Substitutions in a helical minibinder against FliJ

The starting design was a 70-residue, two-helix minibinder modelled against the flagellar protein FliJ from Comamonadaceae. All structures and effects on binding came from computation, not measurement.

Target: MADPRGFNDTLAPVRQRAQWQLDEALAKLAGLCTQLGAARHTLTALEQRAREQAAHAGNAWRTRVDPSLQTRALHFLARVHSEQAAARLRIAELEQHESAARAESVKRQARLESLQRHRDEALGHFIQEQQRKDSVRADDDWLTRNPVTPRRSPP

Starting design: TLEELNEEFLKLMEDFDKEKEKYEKKIDSADSVEEKAKLAKEEEKAIKDGIKALEKVVDKLEKAMEKEKQ

This is the structural model for those sequences.
Amino acid sequence: MADPRGFNDTLAPVRQRAQWQLDEALAKLAGLCTQLGAARHTLTALEQRAREQAAHAGNAWRTRVDPSLQTRALHFLARVHSEQAAARLRIAELEQHESAARAESVKRQARLESLQRHRDEALGHFIQEQQRKDSVRADDDWLTRNPVTPRRSPP
Amino acid sequence: TLEELNEEFLKLMEDFDKEKEKYEKKIDSADSVEEKAKLAKEEEKAIKDGIKALEKVVDKLEKAMEKEKQ
Repeated sequence: MADPRGFNDTLAPVRQRAQWQLDEALAKLAGLCTQLGAARHTLTALEQRAREQAAHAGNAWRTRVDPSLQTRALHFLARVHSEQAAARLRIAELEQHESAARAESVKRQARLESLQRHRDEALGHFIQEQQRKDSVRADDDWLTRNPVTPRRSPP
Repeated sequence: TLEELNEEFLKLMEDFDKEKEKYEKKIDSADSVEEKAKLAKEEEKAIKDGIKALEKVVDKLEKAMEKEKQ
């Protein structure tokens, strides 16, 4: 970020550090959102497969008694439910972490915005001061080239 | 009898599916992550208990079929 000529941005290192902290918080939040989306997709896929297998097994053992098929279907159901329970617990954990990471990102954004406002105010003051000095210099040049009798009024 | 045992299995399967759906609706409607986690834990126990009951009926079916082979 280039400074205007002569402006001393004394808090630039602090503002740069605040920017890095915000970027890190946003990256963590984005990672959690990605993990949460993947975990939710996994659970949805498991639920769909469980419904499909239950329908298939139900049709098969309505036509004949087959304990081997019934045992295999129960083993599948147990495995799928174990995977679903693990997925639900992971989603719950990720939701807690996402909520905390979102709050941290908001806090970091607010701090960076505060530092940016401070810089903008300091820069605005510097620009105003430079414009005042430039007006004084232009007035002096005009008086030097085209001298006029100064008007003096005692108070 | 095999037919009576198989009808018991089918009824328990229906009850299992209804209870699973009931828990999933409760979890979807829960307001907090802590409540969702608690309900998920309760669902896991109910599922394990339901499968155990179904396995007992399948064991009875196997024994009844083996007895008829003798």

From the binder's first helix, F9, L10 and M13 gathered around target W61. From the second, I47, I51 and L54 lay against target H81, A78 and L74. Binder E24 and E43 formed salt bridges with target R88. Each mutant was compared with the parent sequence, the best design up to that point.

1. L10I+E34K was predicted to enhance binding and became the parent sequence. Binder I10 kept leucine's contact with target W61 and also reached R62, while K34 gave up a marginal contact with target Q96. Binder N6 gained a hydrogen bond to the target W61 backbone, and E14 a salt bridge with R62. The branched isoleucine may have suited this patch, though neither substitution was tested alone.

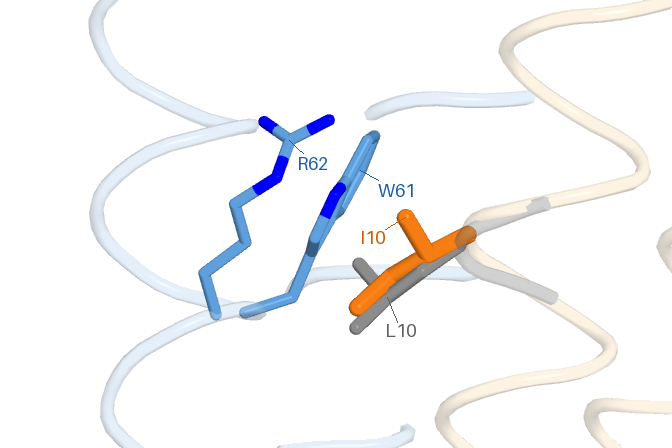
L10I beside target W61 and R62, with the old side chain gray, the new one orange and target residues blue. In every panel, a dashed line is a polar contact in that particular model; a bond that most other predictions lack is treated as absent in the text.

2. With M13F+E24R introduced, binding was expected to stay about the same. Binder F13 touched target W61 and L77 as methionine had. R24 replaced a salt bridge to target R88 with like charges in proximity, so that bridge appeared dispensable, unless phenylalanine compensated.

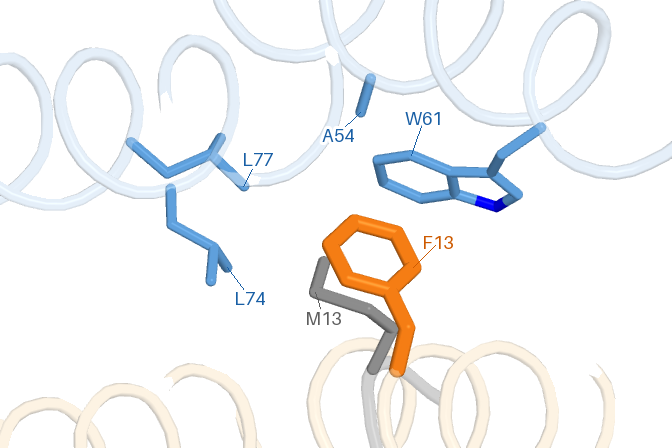
M13F with target A54, W61, L74 and L77.

3. The binder bearing E14D+L54F was predicted to engage the target far less tightly than the parent sequence. Binder E14 had paired with target R62, and L54 had rested on target L74. The mutant could not be placed reliably, so crowding by the larger ring was only a possibility.

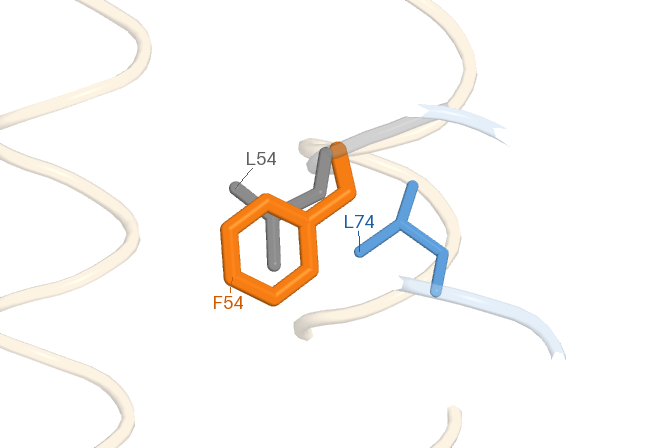
L54F overlaid on the parent pose near target L74.

4. For F9Y+E43P, the prediction was sharply reduced binding, with no dependable pose. Binder F9 had lain against target W61 and Q70, and E43 against H81. Proline lacks the backbone NH that a helix needs and may have distorted the second helix, while tyrosine's hydroxyl may have fitted poorly.

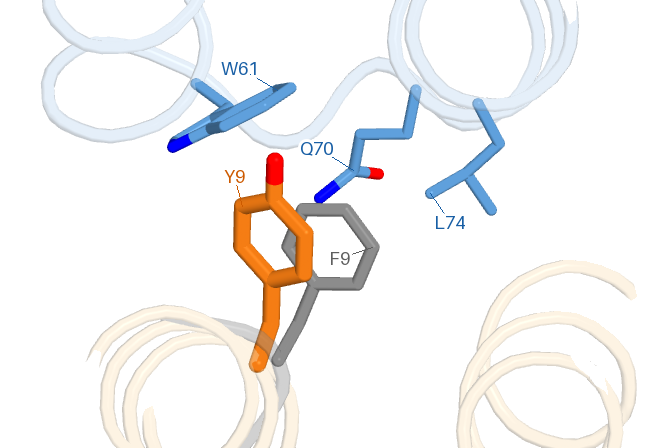
F9Y overlaid on the parent pose near target W61, Q70 and L74.

5. Introducing N6D+L61V was expected to weaken binding greatly. Binder N6 had hydrogen-bonded to target Q70 and the W61 backbone, and both original residues had touched target V65. Both replacements contacted target W61 instead, which binder I10 and M13 lost, suggesting a disturbed hydrophobic cluster.

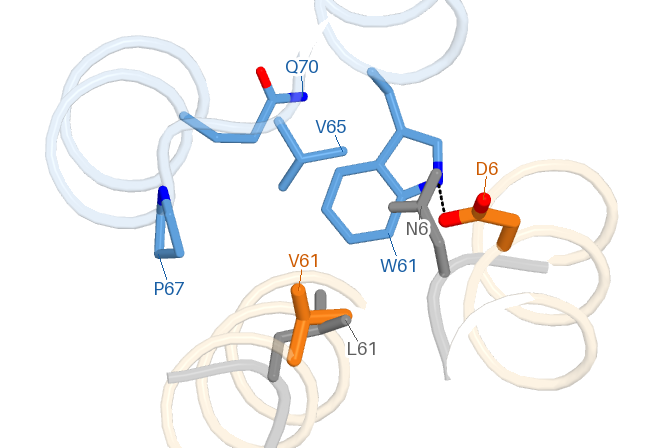
N6D+L61V with target W61, V65, P67 and Q70.

6. The F9W+V33P mutant was modelled as binding much less tightly than its parent. Binder W9 retained target W61 and Q70, but I10 lost W61 and the E14 salt bridge broke, perhaps because the bigger ring displaced its neighbours. P33 traded target A92 and E93 for E95 and could also have contributed.

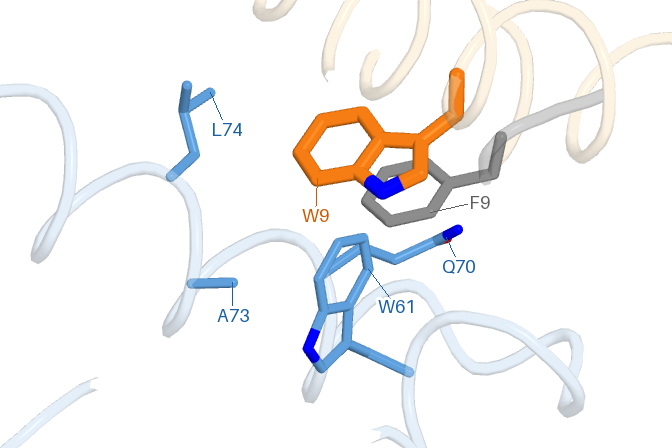
F9W with target W61, Q70, A73 and L74.

7. L2V+I10N drew a prediction of reduced binding. Binder L2 had touched target V65, and I10 had covered target W61 and R62, but neither replacement held a steady contact. A shorter side chain and a polar one probably left nonpolar surface exposed.

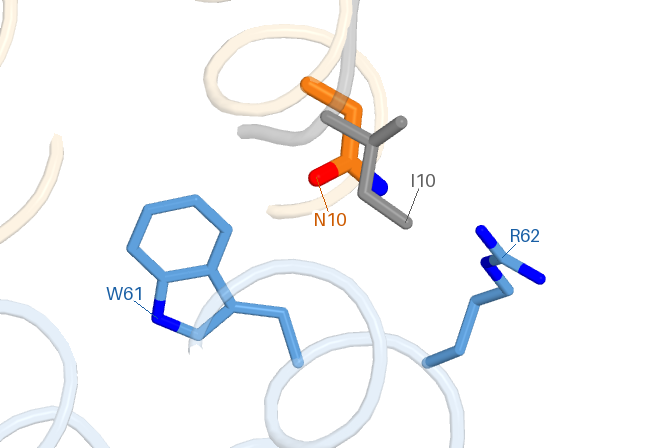
I10N with target W61 and R62.

8. With N6Y+F9L in place, binding was expected to fall steeply. No trustworthy pose emerged. Replacing binder N6's compact amide and F9's ring may have spoiled their close fit against target W61 and Q70.

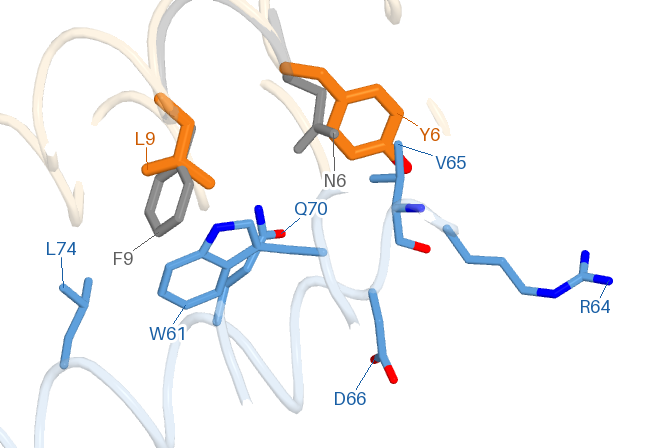
N6Y+F9L overlaid on the parent pose near target W61, V65, Q70 and L74.

9. The binder carrying E24D+E43S was predicted to hold the target about as tightly as the parent sequence. Binder D24 preserved the salt bridge with target R88, and S43 hydrogen-bonded to target H81, where glutamate had packed. Both shorter side chains thus kept their partners.

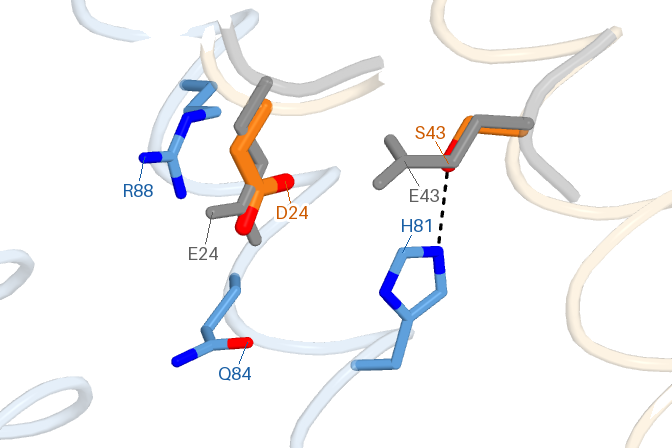
E24D+E43S with target H81, Q84 and R88.

10. M13Q+L54M was predicted to reduce binding. Binder Q13 hydrogen-bonded to target W61 but lost methionine's contact with L77, while M54 stayed on target L74. Since phenylalanine had been tolerated at position 13, a polar amide in this greasy site was a plausible cause.

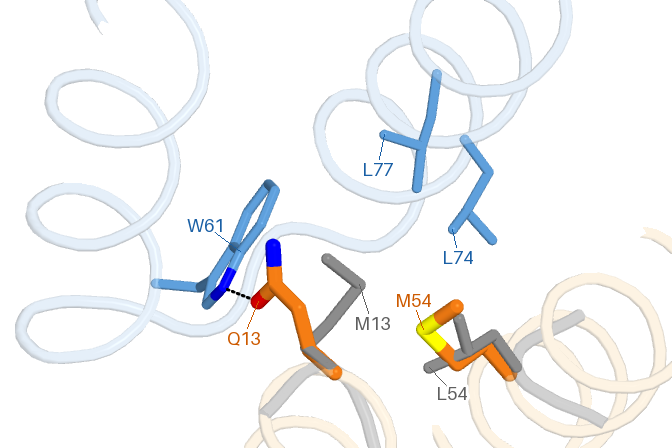
M13Q+L54M with target W61, L74 and L77.

11. With E44V+E55A introduced, binding was expected to improve, and this mutant became the parent sequence. Binder E44 had only grazed target H81, whereas V44 settled against A85, a small nonpolar residue suited to valine. Position 55 remained at the fringe of target L74. Binder M13 also gained target A73, and F16 and D17 gained H81, although N6 lost its bond to the W61 backbone. The benefit could not be assigned to either substitution.

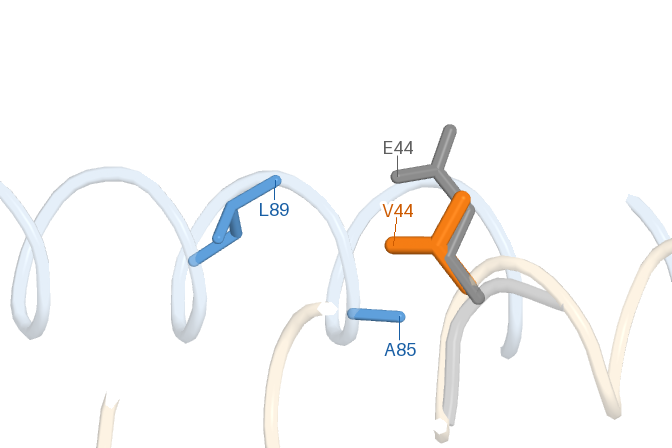
E44V near target A85 and L89, with the previous binder overlaid on the new pose.

12. The binder bearing E14D+E43S was predicted to engage the target less tightly than its new parent. Binder D14 lost the salt bridge to target R62, and S43 exchanged target A85 and R88 for hydrogen bonds to H81. The contacts recently gained by binder M13, F16 and D17 vanished, which may explain why a mutant with S43 fared worse this time.

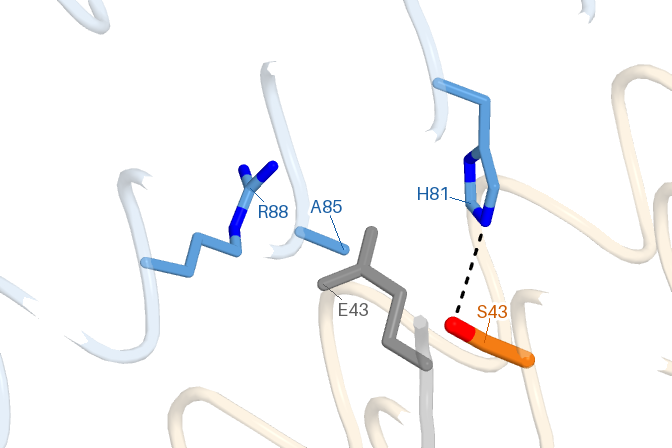
E43S with target H81, A85 and R88.

13. For E14S+K20D, the prediction was essentially unchanged binding. Binder S14 also lost target R62, but D20 formed a salt bridge with target R88, where lysine had placed a like charge, and hydrogen-bonded to H81 instead of Q84. Either the effects cancelled or the R62 bridge mattered little.

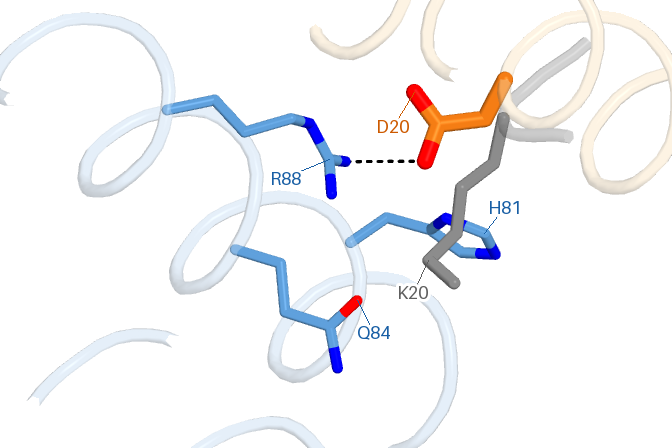
K20D with target H81, Q84 and R88.

14. Adding V33K+A37M was expected to leave binding much as it was. Both binder positions kept their partners, while K33 added target S99 and M37 added target A92 and E93. Extra reach at this end of the interface brought no evident benefit.

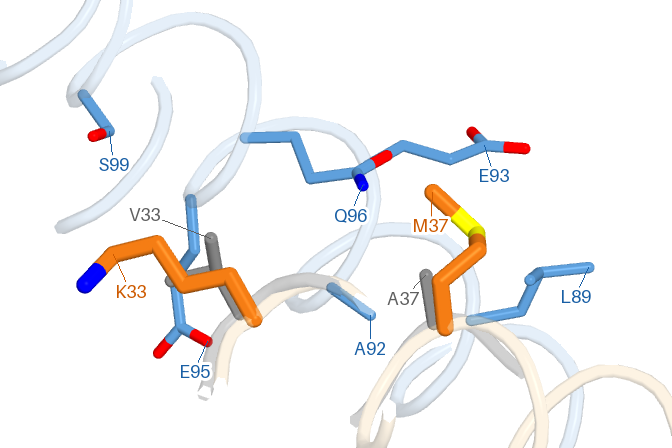
V33K+A37M with target A92, E93, E95, Q96 and S99.

15. The D17P+M65L mutant was modelled as binding less tightly than the parent sequence. Binder P17 lost aspartate's hydrogen bond to target H81 and may have strained the first helix. L65 kept target P67 but, shorter than methionine, missed V65.

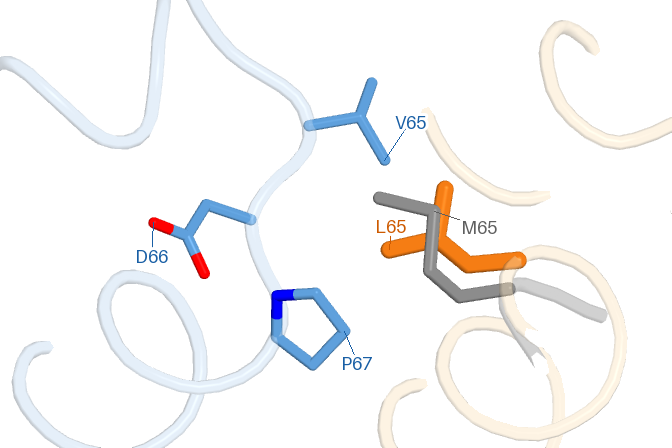
M65L with target V65, D66 and P67.

16. E43G+A55I was predicted to reduce binding severely. Binder G43 lost target A85 and R88, and the bulkier I55 now rested on target L74. The pose shifted, pulling binder N6 from target V65 and Q70. Glycine's poor helix propensity or isoleucine's bulk could have been responsible.

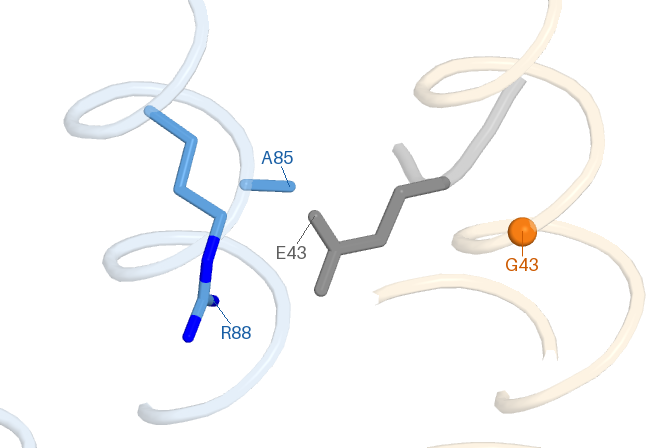
E43G with target A85 and R88.

17. With F16Y+V44P introduced, binding was expected to weaken drastically. Binder F16 had spanned target L77, A78 and H81, whereas Y16 lost A78 and hydrogen-bonded to H81. P44 lost target A85 and probably disrupted its helix.

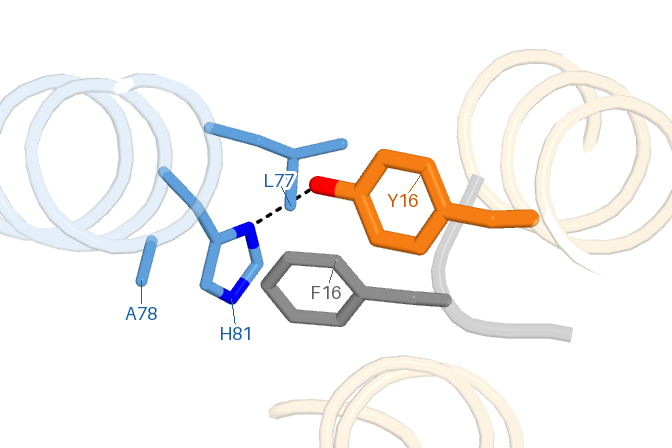
F16Y with target L77, A78 and H81.

18. The binder bearing D17F+E43W was predicted to engage the target less tightly than the parent sequence. Binder F17 spread over target W61, L77 and H81, and W43 over Q84 and A85. That packing apparently did not repay the lost hydrogen bond to target H81, the lost bridge to R88 and binder V44's separation from A85.

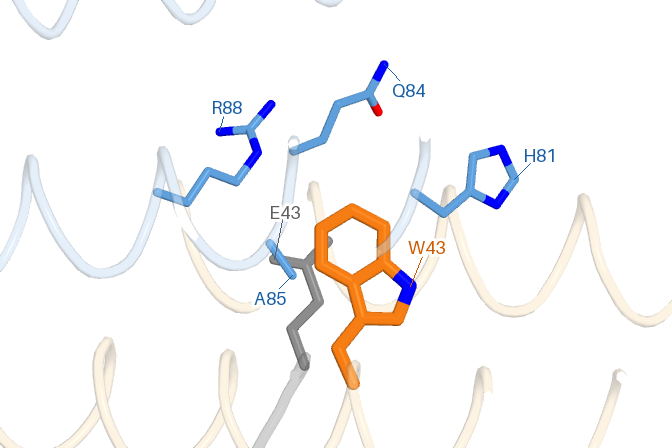
E43W with target H81, Q84, A85 and R88.

The best design was mutant 11, carrying L10I+E34K+E44V+E55A. It had a confidently modelled interface and was predicted to bind far better than the start.

Final design: TLEELNEEFIKLMEDFDKEKEKYEKKIDSADSVKEKAKLAKEEVKAIKDGIKALAKVVDKLEKAMEKEKQ

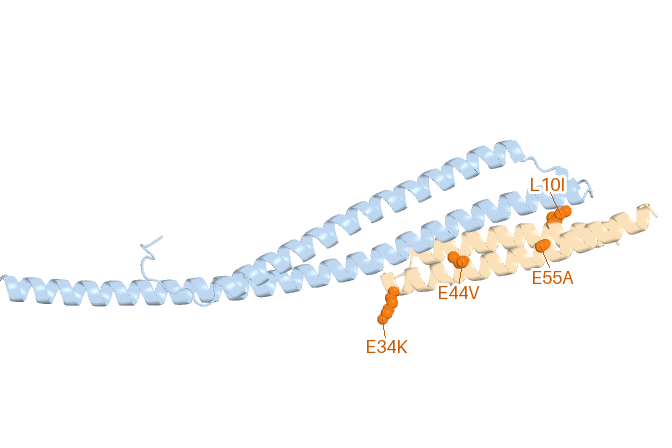
The final complex, with the target pale blue, the binder pale orange and side chains differing from the start as orange spheres.

The predictions favored nonpolar cover along the target helix: binder F9, I10 and M13 around target W61, F16 on L77 and A78, and V44, I47, I51 and L54 along A85, H81, A78 and L74. Position 13 also accepted an aromatic ring. Polar support came from binder N6 at target Q70, D17 at H81, and the acidic E24 and E43 at R88, although the salt bridges from positions 14 and 24 could each be lost in a mutant without predicted cost.

The predictions disfavored polar side chains at binder positions 10 and 13, any tested replacement of N6 or F9, and proline or glycine within the helices. Longer side chains near target Q96 offered no clear gain. Because every mutant carried two substitutions, these preferences remained inferences.